The target is a polyketide cyclase from Streptomyces.

Target sequence: MGSVTGSISISVPFADVFAVVSDPERLPDWCTDFARASRKDGDHWTVDTPFGPVEVRSSADRGTGVVDFRVVSEHGDHRAFTRLIAVSDNESEFVFTRLFGAGEGEAEAPQLLAVIEGRLKALSSLF

Starting nanobody, numbered sequentially along its chain: EVQLVESGGRLVRTGGSLRLSCAASGYIKYVNIAGWFRQAPGKEREVVAAILISFNLPWYADSVKGRFTISRDNAKNTVYLQMNSLKPEDTAVYYCARDPSGVSDDPVPDDMDYWGQGTQVTVSS

Folding the sequences together gives this model.
């Protein structure tokens, strides 16, 4: 049932964080758990992982700060929903929610949360 | 603080099946990869199968593809290796391992931070 959610505060403007998270070419910079290289491939991105390529689809809306991700491979279809919030001119909050995929549930939550927290720390360290 | 314990290794005949288990105690904050490795006498330790946690994405060495299956039971904090159609060349000490950090080209022994003590699998003619 459901999802896991992590969040992080980053002491930089909304625009700076949005430029990174809205651009799938930047995935290797902060999603270091899987993304080695990212290349645009028609209407989606092919992202190289140590375990073979995956298809990434992303949509972003600067007005709402929403950035959605969908990662597709022959072993699953995994979705994440994020929200970037301008707390002040120089402070942003980034919220990352990962839905459970097939075969995932409460038992998987601690490991998936640890993955999310690693991504958020890597993102913050870019600034 | 984290301990990995393999079990299930034994003597089996060619064509047989065996399931290895790897139970973990403790908490690893940044687990990225869980895997099974093996070392035959006189050879380097090599990856057999691994799983990328973030997308439950399995990887298998060519020598075992189609015969071995990696799986997890996260409620028991356990990773399994189901080995079917065993051959004498599968004889080795099998180790489980976990990588709490970074991405590498292939799951290789040097990238793993946590190791079990090993369990012997012997496949007889």
């Amino acid at each position: 049932m459901g999802s896991v959610t992590g969040s992080i505060s980053i002491s930089v403007p909304f625009a700076d964080v949005f430029a990174v998270v809205s651009d799938p070419e930047r995935l290797p910079d902060w999603c270091t758990d899987f993304a080695r290289a990212s290349r645009k491939d028609g209407d989606h991105w092919t992202v190289d992982t140590p375990f073979g390529p995956v298809e990434v689809r992303s949509s972003a809306d600067r007005g709402t700060g929403v950035v959605d991700f969908r990662v597709v491979s022959e072993h699953g279809d995994h979705r994440a929903f994020t929200r970037l919030i301008a707390v002040s001119d120089n402070e942003s909050e980034f919220v990352f929610t990962r839905l459970f995929g097939a075969g995932e549930g409460e038992a998987e939550a601690p490991q998936l949360l640890a993955v999310i927290e690693g991504r958020l720390k890597a993102l913050s360290s870019l600034f | 603080e984290v301990q990995l314990v393999e079990s299930g290794g034994r003597l089996v005949r060619t064509g047989g099946s065996l399931r290895l288990s790897c139970a973990a105690s403790g908490y690893i904050k940044y687990v990225n990869i869980a895997g099974w490795f093996r070392q035959a006498p006189g050879k380097e330790r090599e990856v057999v199968a691994a799983i990328l946690i973030s997308f439950n994405l399995p990887w298998y060495a060519d020598s075992v593809k189609g015969r071995f299956t990696i799986s997890r039971d996260n409620a028991k904090n356990t990773v399994y290796l189901q080995m079917n159609s065993l051959k004498p060349e599968d004889t080795a000490v099998y180790y489980c391992a976990r990588d709490p950090s970074g991405v590498s080209d292939d799951p290789v022994p040097d990238d793993m931070d946590y190791w079990g003590q090993g369990t012997q699998v012997t496949v007889s003619s």

All structures and binding outcomes described here are computed predictions, not measurements.

## Mutant 1

Is the S104D + D105M mutant predicted to bind more tightly than the starting nanobody?

Result: No, predicted binding is essentially unchanged. In CDR3, M105 loses the aspartate's salt bridge to target R36, while D104 forms one and adds a backbone hydrogen bond to target T32. Moving the charge may simply offset the loss. The starting nanobody remains the current lead.

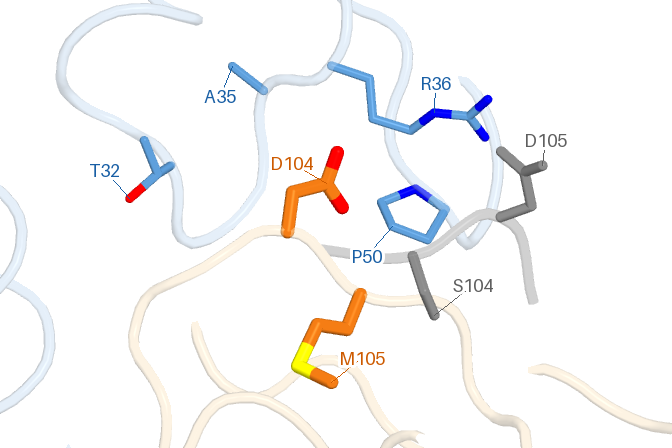
S104D + D105M beside target T32, R36 and P50, with old side chains gray, new ones orange and target residues blue. These views use one predicted model apiece and draw its polar contacts as dashes; the text goes by what most predictions agree on, which may be fewer bonds.

## Mutant 2

Does S104A weaken or strengthen predicted binding?

Result: It strengthens it, and this mutant becomes the current lead. Binder A104 keeps the backbone hydrogen bond to target R36, adds one to T32 and rests against F34 and P50, a nonpolar patch that probably suits a methyl group. Binder R72 and G102 also gain hydrogen bonds to target Q111 and T32, respectively.

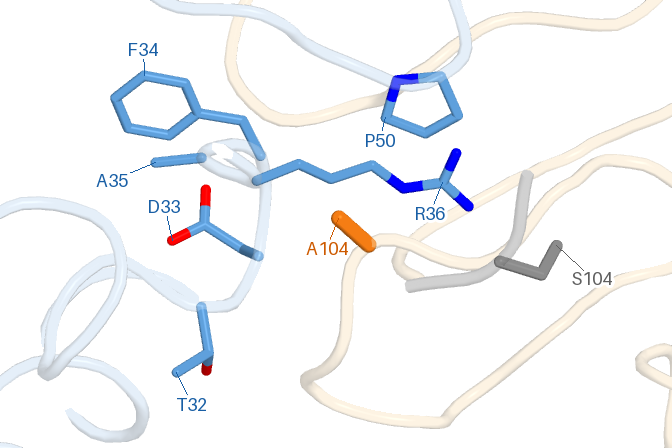
S104A among target T32, F34, R36 and P50.

## Mutant 3

Is A50D + S54T favorable or unfavorable for predicted binding?

Result: Strongly unfavorable, and no reliable complex is modelled. In the current lead's CDR2, A50 touches target F51, while S54 hydrogen-bonds to target D33 and R98. Burying a charge against an aromatic ring could be costly, as could crowding the serine's site, but the effects cannot be separated.

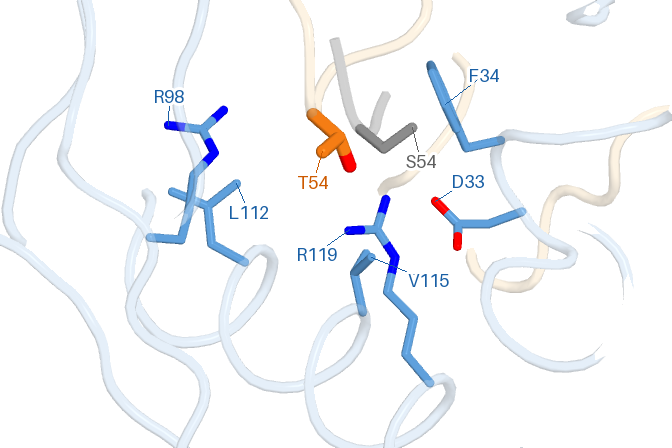
S54T near target D33, R98 and V115.

## Mutant 4

Is Y30M + L52V expected to bind more tightly than the current lead?

Result: No, predicted binding is far weaker, and the mutant's placement is uncertain. Beforehand, CDR1's Y30 lies against target helix residues A114 and V115, and CDR2's L52 against target F34 and F51. Smaller side chains may leave either hydrophobic patch poorly covered.

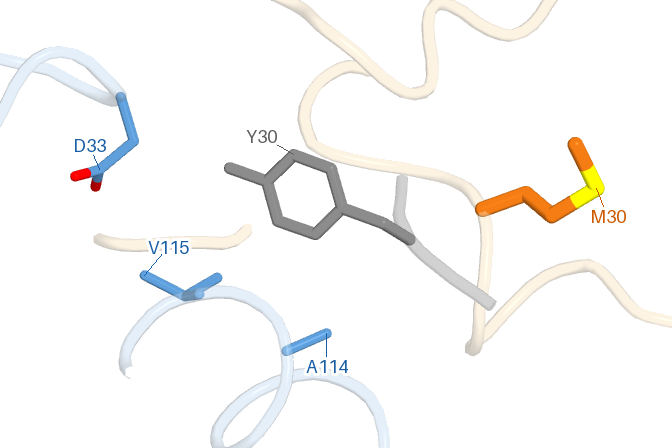
Y30M beside target A114 and V115.

## Mutant 5

Does L52M + P58S weaken or strengthen modelled binding?

Result: It weakens it. Binder M52 keeps leucine's contacts with target F34 and F51 and adds P50. However, S58 only grazes target H75, where proline sat snugly, and binder L57 loses that histidine too. A looser CDR2 is a plausible cause, though either mutation could be responsible.

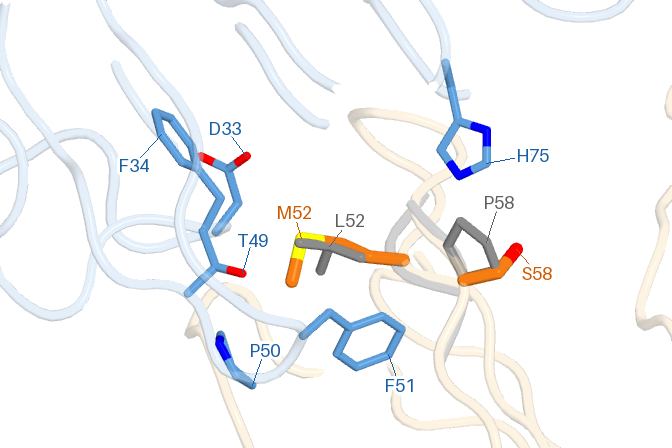
L52M + P58S with target F34, P50, F51 and H75.

## Mutant 6

Do the predictions make F55I + G102R favorable or unfavorable for binding?

Result: Favorable, and both mutations join the current lead. In CDR2, I55 still touches target F34 but trades phenylalanine's packing against V71 and H78 for a backbone hydrogen bond to H78. In CDR3, R102 keeps glycine's backbone bonds to target T32 and D33 and reaches the target helix, hydrogen-bonding to the A114 backbone and touching G118. That reach may help, but neither mutation can be credited alone.

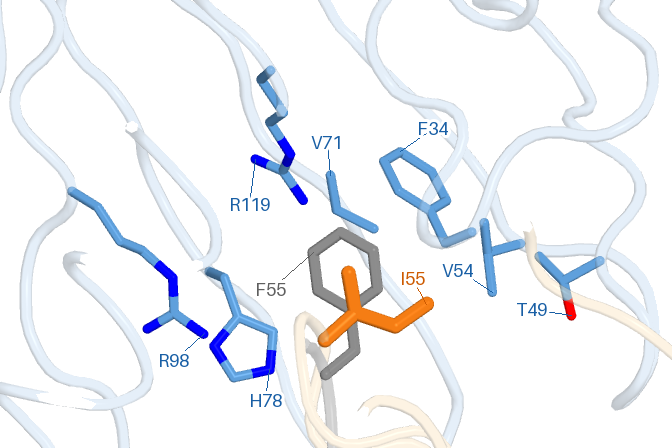
F55I among target F34, V71 and H78.

## Mutant 7

Does I33W + N56E give tighter predicted binding than the current lead?

Result: No, it is weaker. In CDR1, W33 contacts target F51 as isoleucine did. In CDR2, E56 replaces a loosely engaged asparagine and hydrogen-bonds to target H78, but lies close to target E104. Repulsion between the glutamates or tryptophan's bulk may outweigh this bond and new CDR1 backbone bonds to target Q111.

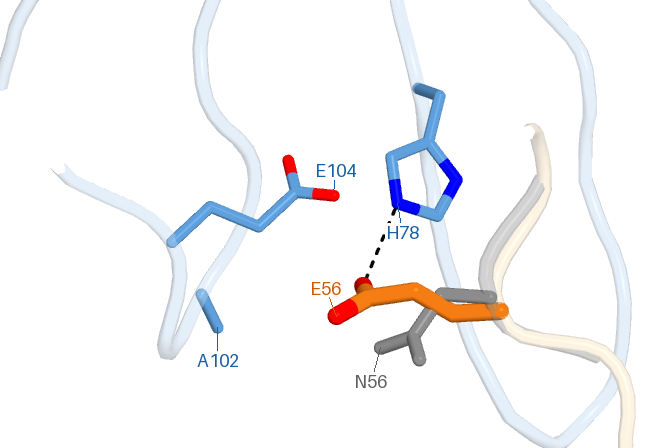
N56E near target H78, A102 and E104.

## Mutant 8

Does D106Q weaken or strengthen computed binding?

Result: Neither; it holds steady, and the current lead stays. CDR3's D106 forms a salt bridge with target R36, whereas Q106 merely brushes target P50. The bridge therefore seems to contribute little, perhaps because water competes for both charges.

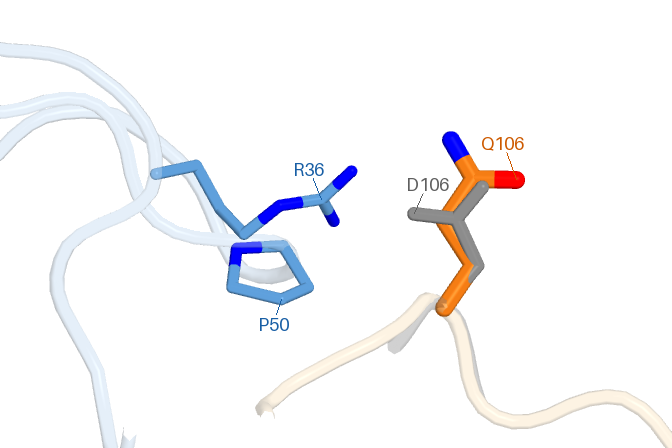
D106Q beside target R36 and P50.

## Mutant 9

Is L57F + D106G favorable or unfavorable for predicted binding?

Result: Neither; it looks neutral and is not kept. Binder F57 extends leucine's contact with target F51 to V54 and H75, while G106 gives up the bridge to target R36. Since that bridge appears dispensable in D106Q, the larger ring probably adds little.

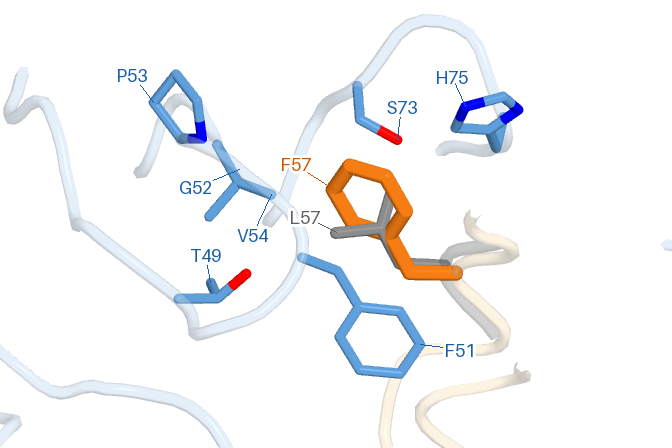
L57F with target F51, V54 and H75.

## Mutant 10

Is V31Y + I33M predicted to bind more tightly than the current lead?

Result: No, predicted binding is about the same, so neither CDR1 mutation is retained. V31 has no lasting target contact, whereas Y31 leans on target Q111 and hydrogen-bonds to it. Binder M33 preserves the contact with target F51. The contacts do not explain why the additions bring no gain.

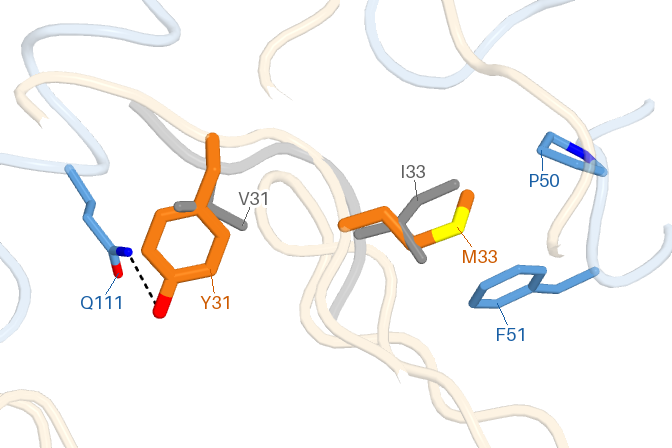
V31Y + I33M near target P50, F51 and Q111.

## Mutant 11

Does L52I weaken or strengthen modelled binding?

Result: Neither; it is steady, and leucine stays. Binder I52 holds target F51 but loses F34, while binder L57 picks up target T49 and V54. Neighboring packing may compensate when position 52 changes shape but keeps its size and hydrophobicity.

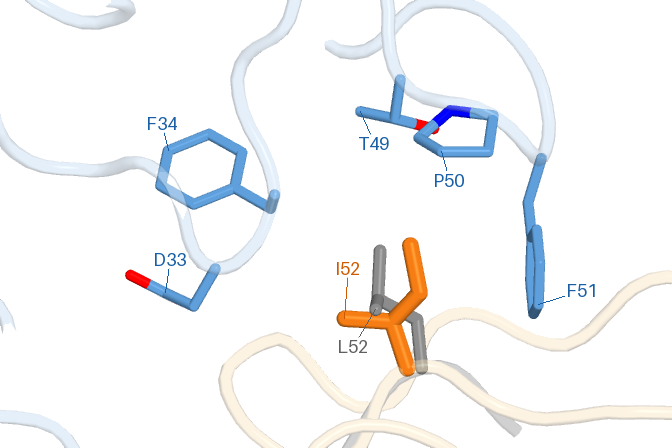
L52I among target F34, T49 and F51.

## Mutant 12

Is R102K expected to be favorable or unfavorable for binding?

Result: Neither; it looks neutral, and arginine stays. Binder K102 loses the contacts with target A114 and G118 but preserves the backbone bonds to T32 and D33. Arginine's reach to the helix thus appears optional.

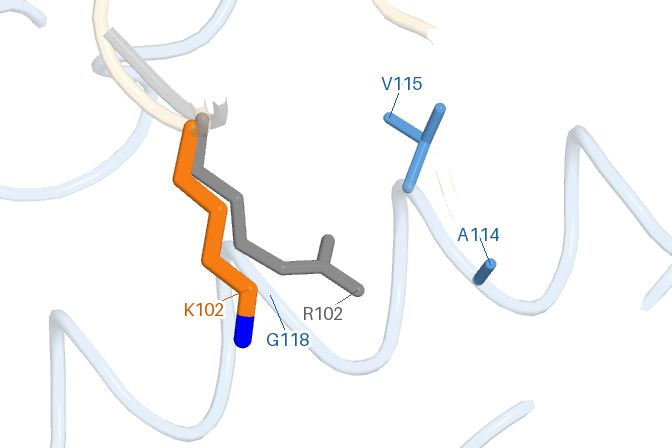
R102K beside target A114, V115 and G118.

## Mutant 13

Does L52K + P107W bind more tightly than the current lead in the predictions?

Result: No, predicted binding is much weaker, with no dependable bound arrangement. In the current lead, L52 and CDR3's P107 both touch target F51, and L52 also meets target F34. A charged lysine, a bulky tryptophan or both probably disrupt this hydrophobic cluster.

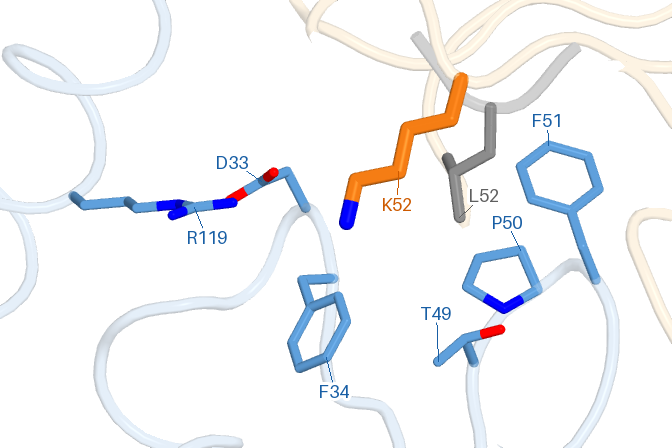
L52K near target F34, P50 and F51.

## Mutant 14

Does L57I + R102E weaken or strengthen predicted binding?

Result: Neither, so the current lead stands. Binder I57 keeps target F51 and adds S73. Binder E102 exchanges arginine's helix contacts for a salt bridge to target K121, with its backbone bonds intact. Tolerance of a reversed charge suggests that the backbone matters most here.

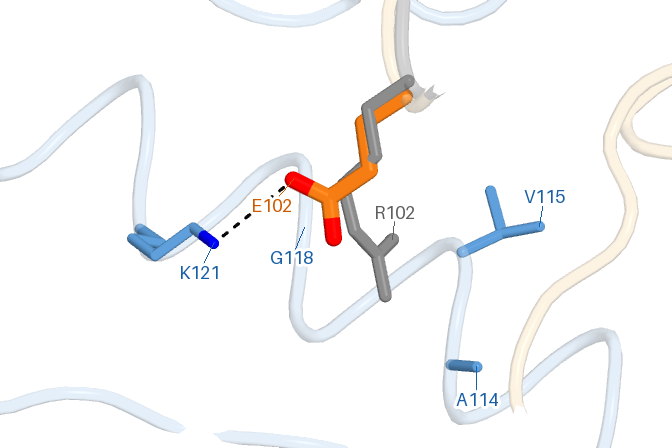
R102E with target A114, G118 and K121.

## Mutant 15

Is D105R + D111N favorable or unfavorable for computed binding?

Result: Favorable, and both CDR3 mutations enter the current lead. Before and after, binder position 105 only skims target R36 and P50, and position 111 makes no persistent contact. Elsewhere, framework N74 gains a hydrogen bond to target Q111, and binder K29 loses a salt bridge to target E117. These contacts do not readily explain the improvement, which might reflect altered loop charge or shape.

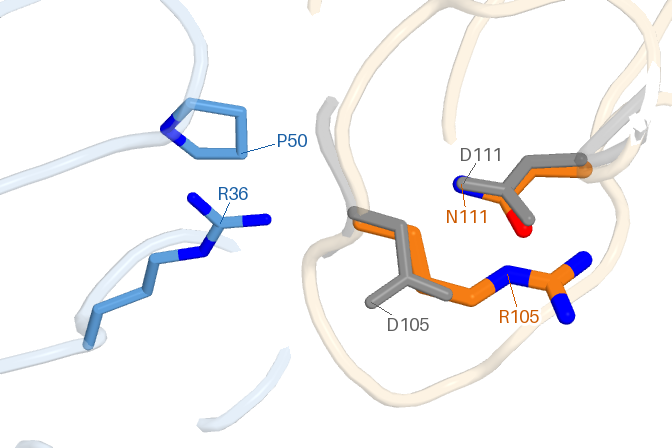
D105R + D111N with target R36 and P50.

## Mutant 16

Is A50P + L52F expected to bind more tightly than the current lead?

Result: No, predicted binding is weaker. Both binder positions still touch target F51, but F52 meets target P50 in place of F34. Losing F34 is tolerated in L52I, so the ring's bulk or proline's backbone constraint is a likelier cause.

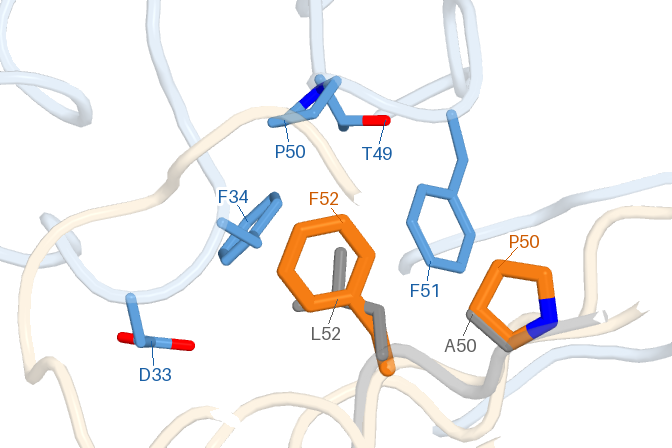
A50P + L52F beside target F34, P50 and F51.

## Mutant 17

Does R102F weaken or strengthen modelled binding?

Result: Neither; it stays level, and arginine is retained. Binder F102 keeps the backbone bond to target T32, loses the hydrogen bonds to D33 and A114, and lies against D33, V115, G118 and R119. Broader packing may make up for the lost polar contacts.

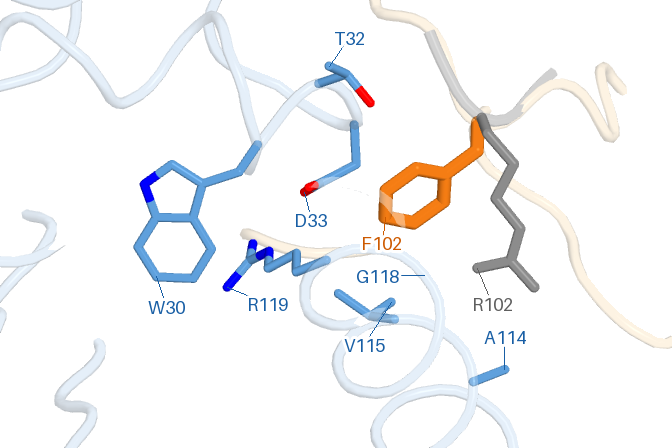
R102F among target T32, D33, V115, G118 and R119.

## The overall best design

Mutant 15 is the best design, carrying F55I + G102R + S104A + D105R + D111N. It is predicted to bind far better than the starting nanobody, with a confidently modelled interface.

Final sequence: EVQLVESGGRLVRTGGSLRLSCAASGYIKYVNIAGWFRQAPGKEREVVAAILISINLPWYADSVKGRFTISRDNAKNTVYLQMNSLKPEDTAVYYCARDPSRVARDPVPDNMDYWGQGTQVTVSS

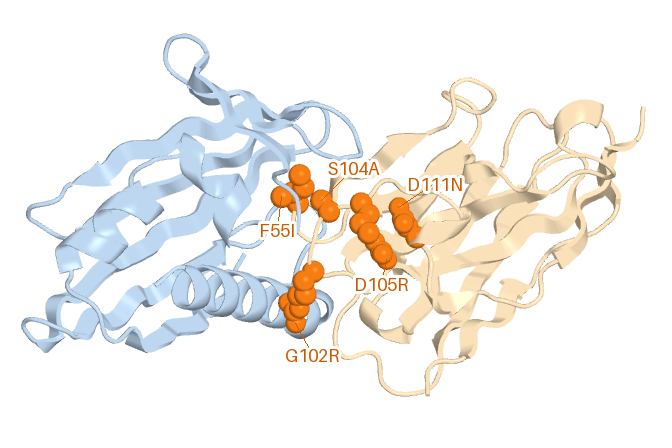
The whole final complex, with the target pale blue, the binder pale orange and side chains that differ from the start as orange spheres.

## What does this target want from a binder?

The predictions favor a close hydrophobic fit around target F34 and F51. Binder I33, A50, L52, L57, W59 and P107 gather around F51, while L52, I55 and A104 cover F34. Leucine or isoleucine suits position 52, alanine improves on serine at 104, and position 57 appears to accept several nonpolar shapes.

Around this core, the favored design has small polar side chains, N32 and S54, bonding to target D33, and framework R72 and N74 bonding to the target helix at Q111. Binder Y30 covers target A114 and V115, and binder P58 meets target H75. The CDR3 backbone at 102 and 104 holds target T32, with arginine, lysine, glutamate and phenylalanine all tolerated at 102. Replacing the binder's aspartates at 105 and 111 together with arginine and asparagine is favored, and the salt bridge from D106 to target R36 seems optional.

The predictions suggest avoiding charge or much extra bulk around target F51, smaller side chains at binder 30 and 52, loss of binder P58, and an acidic residue beside target E104. Each of these cautions is inferred from paired mutations, so none is established for one position alone.